# Fitting a nanobody to a helix and strand edge of an RNA-binding protein

The target, an RNA-binding protein from Pedobacter frigoris (possibly one domain of it), posed a problem of mixed chemistry. Its site ran from a helix through a loop to a strand edge, with exposed hydrocarbon side chains lying among acidic ones. A binder had to cover the former without stranding the charges or backbone groups around them.

Target sequence: MVKLHVVGFPSHFGEIELLELFSLYVIVDDLYFVTDRNTGLKLGYAFVGLKDEIAADRAIANINGSMIGRNKLKVSLAITRSSK

Starting nanobody (VHH): QVQLQESGGGLVQAGGSLRLSCAASGYTSNIYLMGWYRQAPGKEREFVAAILISGITNYADSVKGRFTISRDNAKNTVYLQMNSLKPEDTAVYYCAASRVGGGVRTYWGQGTQVTVSS

This is the structural model for those sequences.
Amino acid sequence: MVKLHVVGFPSHFGEIELLELFSLYVIVDDLYFVTDRNTGLKLGYAFVGLKDEIAADRAIANINGSMIGRNKLKVSLAITRSSK
Amino acid sequence: QVQLQESGGGLVQAGGSLRLSCAASGYTSNIYLMGWYRQAPGKEREFVAAILISGITNYADSVKGRFTISRDNAKNTVYLQMNSLKPEDTAVYYCAASRVGGGVRTYWGQGTQVTVSS
């Protein structure tokens, strides 16, 4: 599994909106939003897990830098403990 | 929690057709997306097609115009109609289903073999 960092999406985006966006290009294996431990509020970024680097490259190539209204998405490889 | 069962694979002559099916069972509420990947011997796993609960579809370029994905939401079943098959379509085809709720979790089938002879 390869993980992507995703930021810059509109604050009203939930799992469905991100899933639909990525599913134009790849099958999402795993997706979750980062939340503040104390408040439970979303911190404005998410992790998207994909099967392999081919899927990750395709997702980045098609999604990174794209616009949703005035919001510019940033999609990049996450630093992972990928020794597993 | 979700089990996926593929069927419809087999051996077929080039130019022929096959229809794959994949039924989801178990905890099937909120299955939002279903789709297919494939893997040929010695190659990386490749996206084939996906369909959302809304009916929106997406295809890999290599299969556009030849393959059609569809779903029956009442049965939690996805289909892949494969027409004009080529030897290059030979692979194990894997079904995937994504549940949404507190994040996204995708479940995978065991795969079904498709072999296209020339």

Numbering is sequential along each chain, with no antibody scheme applied. All structures and binding effects came from computer models, and none was measured.

At the start, binder Y32, L33 and L52 lay against the target helix at I16, L19, E20 and S23. Framework Y37, F47 and W108 gathered around target I27, while CDR3 made backbone hydrogen bonds to the strand at D29 and L31. Each variant was built on the running best, initially this design. Edits always refer to the binder.

## 1. G35R

Binder G35, in CDR1, only grazed target I27. In the prediction, variant G35R behaved as a severely compromised binder and was dropped. It had no reliable pose from which to read contacts. One possible cause was the cost of burying a positive charge beside the hydrocarbon of I27.

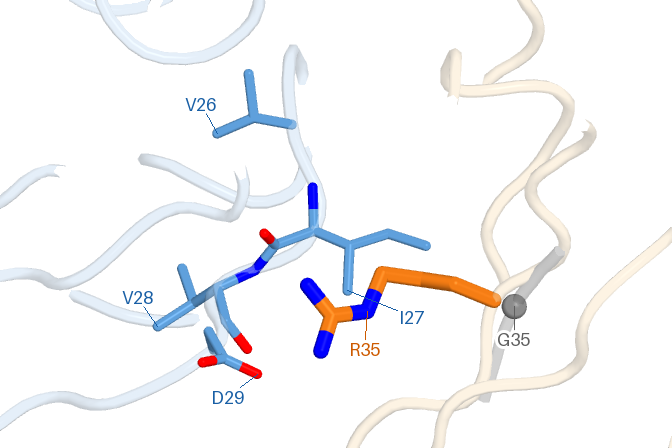
G35R laid onto the earlier pose, with the old residue in gray, the new one in orange, and target V26, I27, V28 and D29 in blue. Throughout, dashed lines are the polar contacts of just the one model drawn; the discussion ignores those that don't recur across predictions.

## 2. G35S

This edit put a small hydroxyl side chain on the same glycine beside target I27. Versus the running best, G35S was predicted to be much the weaker binder, so glycine stayed. Again the model found no convincing placement, leaving the cost of so small a change unexplained.

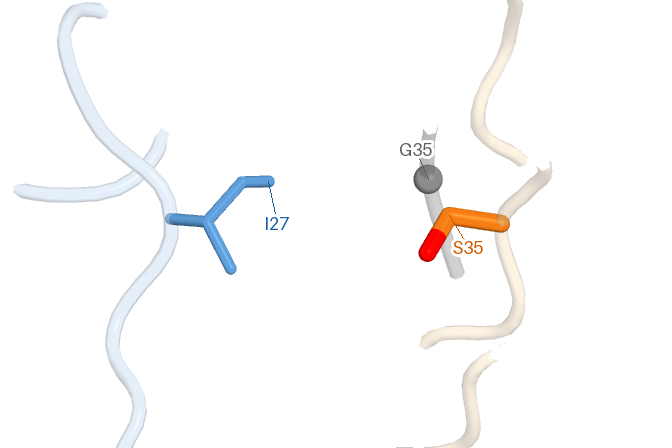
G35S beside target I27.

## 3. L52F

Binder L52, in CDR2, rested against target E20. For the L52F variant, the predicted affinity held steady, and leucine was kept. Phenylalanine still met E20, although contacts from binder L33, N58 and A96 to target S23, L24 and I27, respectively, were lost. The position apparently tolerated a larger nonpolar group without profiting from it.

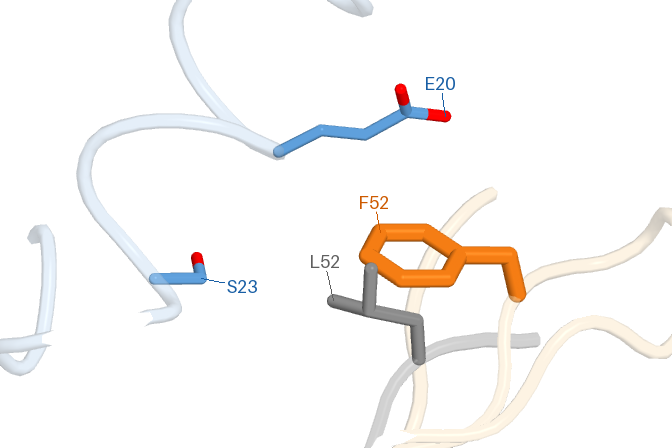
L52F with target E20 and S23.

## 4. L33V + Y59F + G103A

Binder L33 packed against target L19 and S23, Y59 brushed R58, and the G103 backbone hydrogen-bonded to E15. The variant behaved as an improved binder in the model and became the running best.

V33 kept both helix contacts, F59 had no consistent partner, and A103 traded the hydrogen bond for packing against the target's Y32. Binder S98 and V100 newly reached target L19 and I16. CDR3 may have settled more closely onto the helix, but no single edit could be credited.

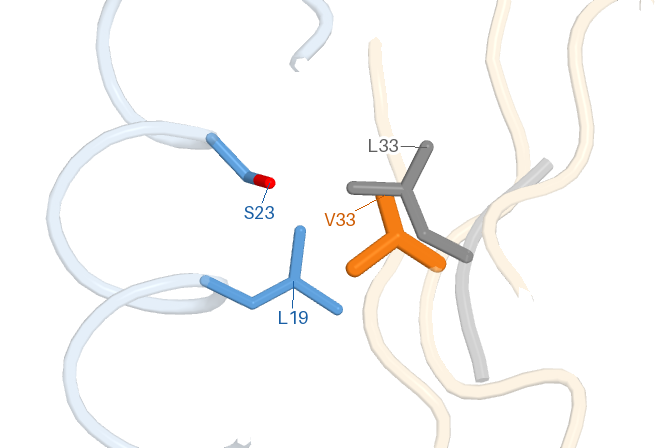
L33V with target L19 and S23.

## 5. Y32I

Binder Y32, in CDR1, lay against target I16. Versus the running best, Y32I was the weaker binder by prediction and was discarded. Isoleucine touched L19 and E20 as well as I16, but the hydrogen bond from binder W108 to target D29 disappeared. A branched side chain may have seated the binder less well than the flat ring, despite having more neighbors.

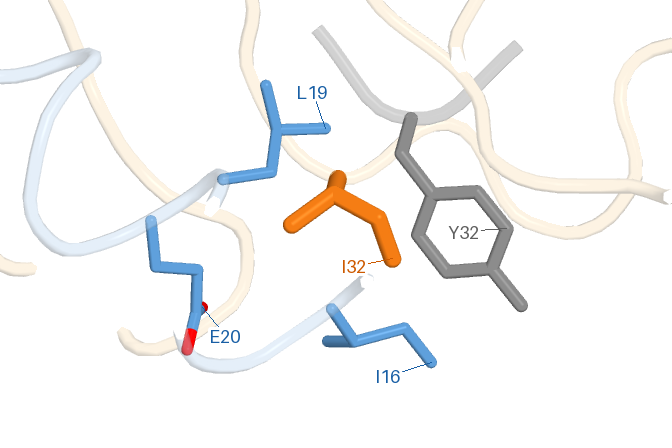
Y32I with target I16, L19 and E20.

## 6. G35E + L52A + A103M + V104I

Binder G35 grazed target I27, L52 met E20, and A103 touched target Y32. V104 packed against L19 and L31 and shared a backbone hydrogen bond with L31. For this variant, the computed affinity was about unchanged, and none of the edits was retained.

The pose shifted. E35 only skimmed S23 and I27, A52 still met E20, and M103 had no lasting contact. I104 spread across L19 and V28 through L31 but lost the backbone bond. Binder Y32 moved from target I16 to L19 and S23, and I53 gained E20, while V33 and E44 lost L19 and I54. Gains and losses may have cancelled.

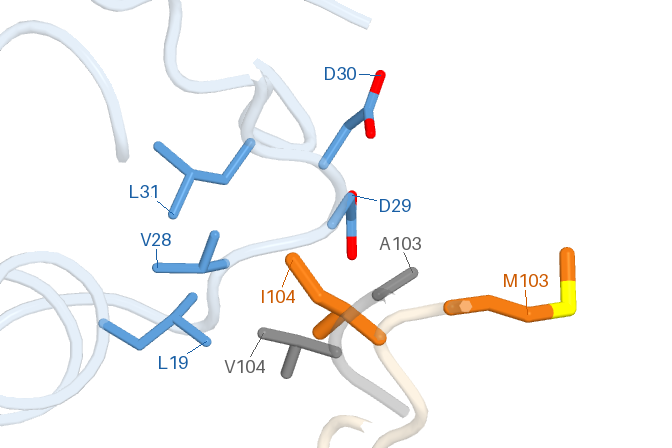
V104I + A103M, with the old binder laid onto the new pose, near target L19 and V28 through L31.

## 7. N58R + V100L + G102K

Binder N58 packed against target L24 and hydrogen-bonded to its backbone, V100 touched I16, and G102 lay at the fringe of E15. The variant behaved as a badly compromised binder in the calculation and was set aside. No dependable pose emerged. A long arginine might have disrupted the short-range bond to L24, though the three edits could not be separated.

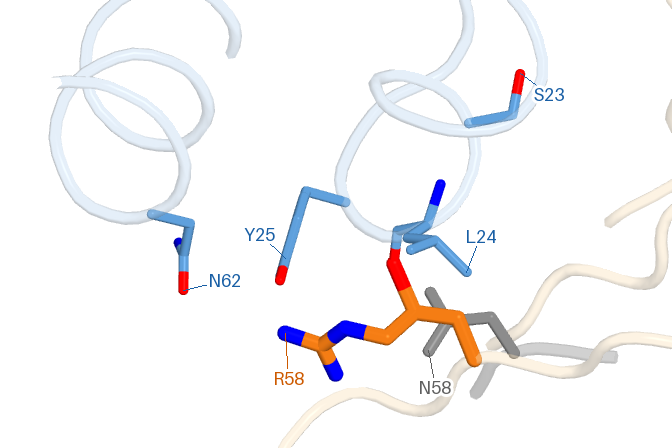
N58R with target S23, L24, Y25 and N62.

## 8. R105M

Binder R105, in CDR3, made only glancing contact with target D29. Versus the running best, R105M was expected to bind far more weakly, so arginine stayed. The variant could not be placed with confidence. Charge attraction acts beyond touching distance, so arginine may have helped orient CDR3 toward the acidic strand.

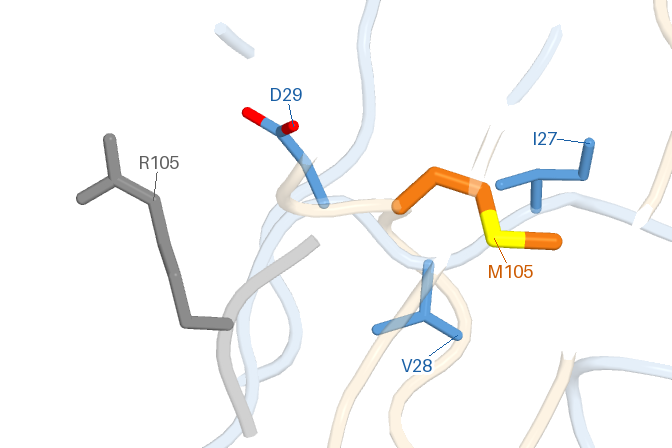
R105M laid onto the earlier pose, near target I27, V28 and D29.

## 9. N58S

Binder N58, in CDR2, held target L24 through packing and a hydrogen bond to its backbone. For the N58S variant, the predicted affinity improved, making it the running best. Serine preserved both interactions. The contacts alone did not explain the gain, but a shorter side chain may have made the same bond with less flexibility to give up.

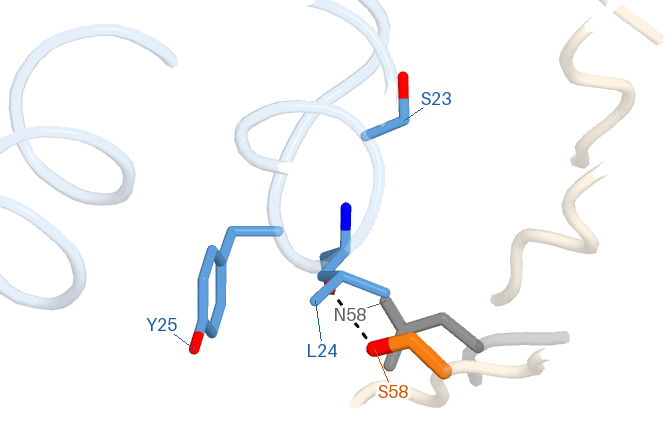
N58S with target S23, L24 and Y25.

## 10. G102R

Binder G102, in CDR3, scarcely reached target E15. Variant G102R behaved as an improved binder in the model and was carried forward. Arginine also remained at the fringe of E15, with no salt bridge evident. Longer-range attraction to the acidic surface was plausible, as was a change in the loop's preferred shape.

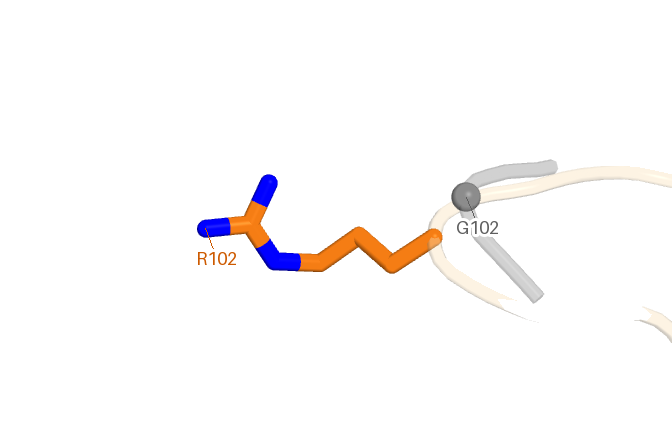
G102R, with no target residue close enough to be drawn.

## 11. V33R + L52N + R105S

Binder V33 packed against target L19 and S23, L52 lay on E20, and R105 skimmed D29. Versus the running best, this variant was predicted to be far weaker and was rejected. It had no trustworthy pose. Removing R105 had already been costly alone, although placing polar groups at two nonpolar contacts could also have contributed.

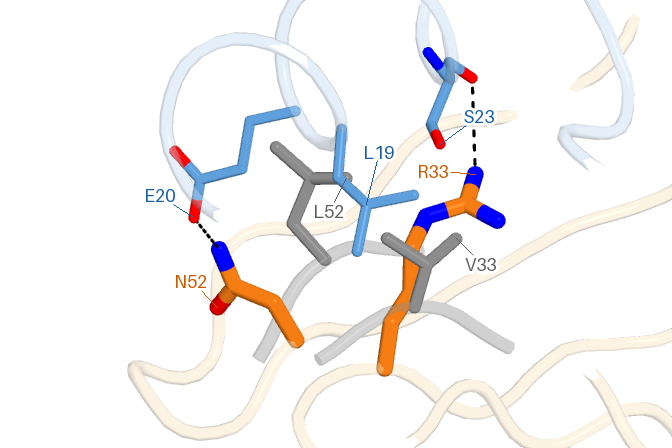
V33R + L52N with target L19, E20 and S23.

## 12. L52H

This edit returned to binder L52 and its contact with target E20. For the L52H variant, the modelled affinity declined, and leucine remained. Histidine still packed against E20 but showed no hydrogen bond to it. Since phenylalanine had been tolerated, polarity was a likelier cause than bulk: the ring may have shed water without gaining a partner.

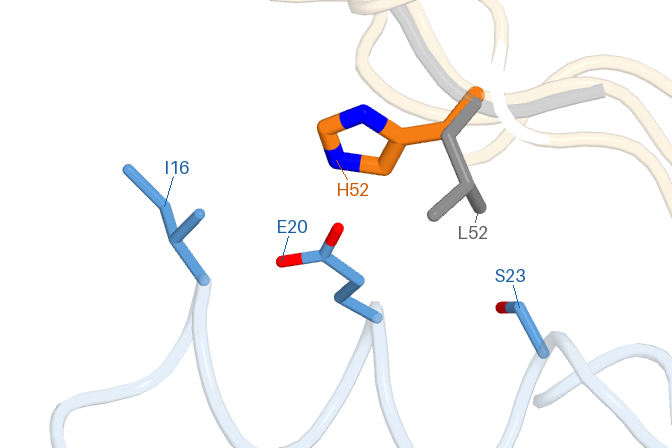
L52H with target I16, E20 and S23.

## 13. V33L

This edit restored the original leucine where binder V33 met target L19 and S23. Variant V33L behaved as a greatly compromised binder in the prediction, so valine stayed. Leucine touched the same residues, and the contacts offered no explanation. Its extra length may have held the helix away. The result suggested that L33V had contributed in variant 4, though the background had since changed.

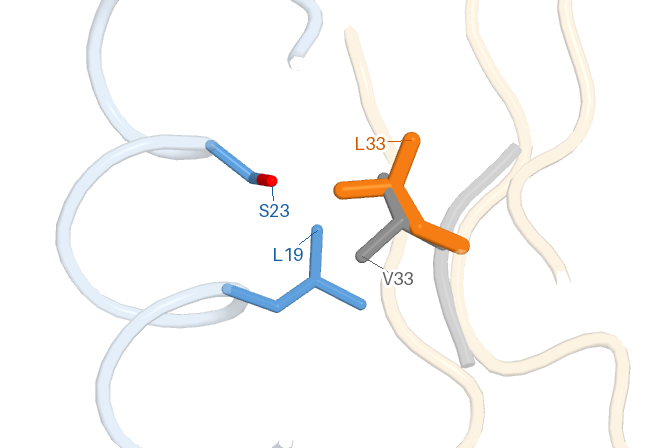
V33L with target L19 and S23.

## 14. V33Y + G35S + S58L

Binder V33 lay on target L19 and S23, and G35 grazed I27. S58 packed against L24 and hydrogen-bonded to the backbone of S23 and L24. Versus the running best, the variant was computed to be much weaker and was not kept. No credible pose was found. Each edit was suspect: tyrosine enlarged position 33, G35S had fared poorly alone, and leucine lacked the hydroxyl of S58.

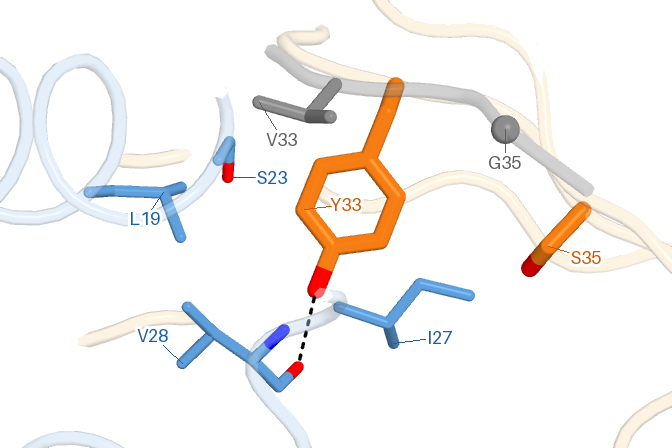
V33Y + G35S with target L19, S23, I27 and V28.

## 15. G35W + I53T + I56G + V104I

Binder G35, I53 and I56 made only marginal contact with target I27, E20 and L24, respectively. V104 packed against L19 and L31, with a backbone bond to L31. For this variant, the predicted affinity improved, and all four edits entered the running best.

W35 covered S23, V26 and I27 and hydrogen-bonded to the S23 backbone. T53 had no steady partner, G56 remained marginal, and I104 lay on L19, V28 and D30, giving up L31. Binder Y32 gained packing against L19 and S23 and a hydrogen bond to S23, while V33 lost L19. Like-charge approaches from binder E44 and R45 to target D52 and K51 also vanished. Tryptophan plausibly filled unused space, but its contribution was not isolated.

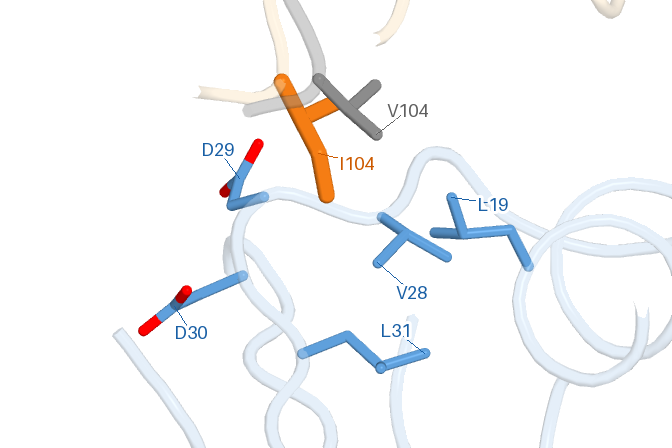
V104I, with the old binder laid onto the new pose, near target L19 and V28 through L31.

## 16. W35Y

Binder W35 covered target S23, V26 and I27 and bonded to the S23 backbone. In the model, variant W35Y behaved as a binder equivalent to the running best, and tryptophan was retained. Tyrosine kept those interactions and added a bond to the V26 backbone, while binder F47 lost target L24. Either aromatic ring, each carrying a hydrogen-bond donor, seemed to suit this spot.

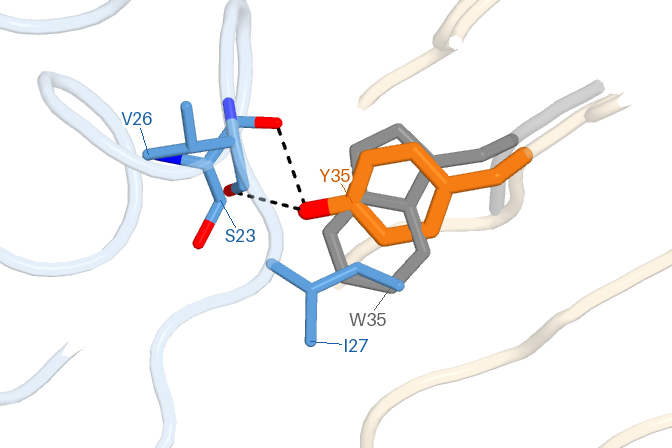
W35Y with target S23, V26 and I27.

## 17. A50G + S54G + I104F

Binder A50 packed against target L24, S54 hydrogen-bonded to E20, and I104 lay on L19, V28 and D30. Versus the running best, the variant was predicted to bind far more weakly and was dropped.

Neither glycine held a contact. F104 additionally reached D29 and L31, but binder F47 and V100 lost target R58 and L19. Stripping CDR2 of two contacts, wedging in a larger ring, or both could have been responsible.

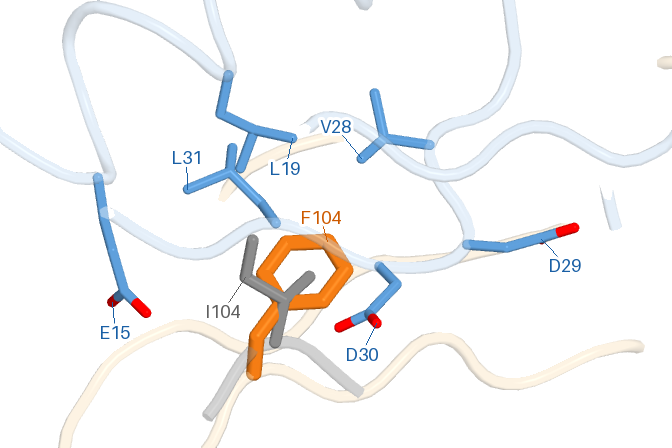
I104F, with the old binder laid onto the new pose, near target E15, L19 and V28 through L31.

## 18. A50F

The methyl group of binder A50 rested against target L24. For the A50F variant, the computed affinity declined sharply, and alanine stayed. The model produced no reliable pose. A phenyl ring probably needed more room than the space against L24 allowed.

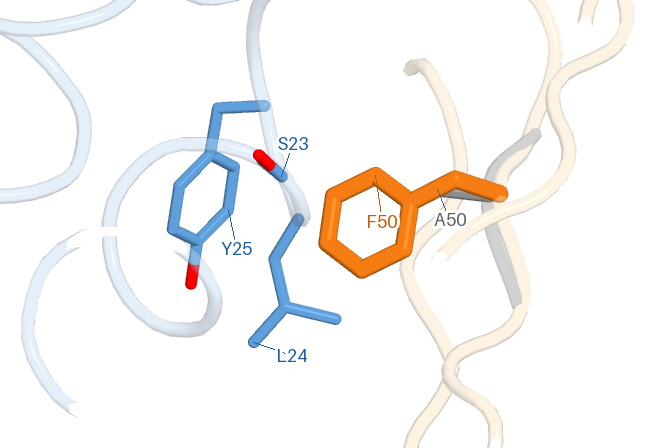
A50F laid onto the earlier pose, near target S23, L24 and Y25.

## The final design

The best design was variant 15, carrying L33V + G35W + I53T + I56G + N58S + Y59F + G102R + G103A + V104I. It was predicted to bind far better than the start, with a confidently modelled interface.

Final sequence: QVQLQESGGGLVQAGGSLRLSCAASGYTSNIYVMWWYRQAPGKEREFVAAILTSGGTSFADSVKGRFTISRDNAKNTVYLQMNSLKPEDTAVYYCAASRVGRAIRTYWGQGTQVTVSS

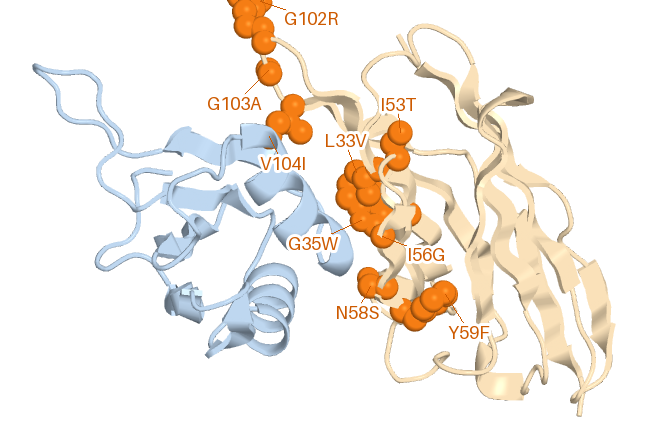
The final complex, with the target in pale blue, the binder in pale orange, and side chains differing from the start as orange spheres.

## What the predictions favored

The predictions favored nonpolar cover over target L19, L24 and I27, with hydrogen bonds to E20, S23 and the L24 backbone. Along the helix, that meant tyrosine at binder 32, compact valine at 33, alanine at 50, and a nonpolar residue such as leucine at 52. Serine suited 58, and S54 supplied the bond to E20.

At the target loop, tryptophan or tyrosine at binder 35 combined packing with backbone hydrogen bonding, while Y37, T106 and W108 surrounded I27. F47 covered target L24, Y25 and R58. In CDR3, V100 and I104 lay on target L19, with I104 extending to the strand. Arginine was favored at 102 and 105 despite little direct contact.

The predictions argued against enlarging 33 or 50, placing arginine or serine at 35, isoleucine at 32 or histidine at 52, and removing R105. Touching more target residues was not in itself a sign of a better design.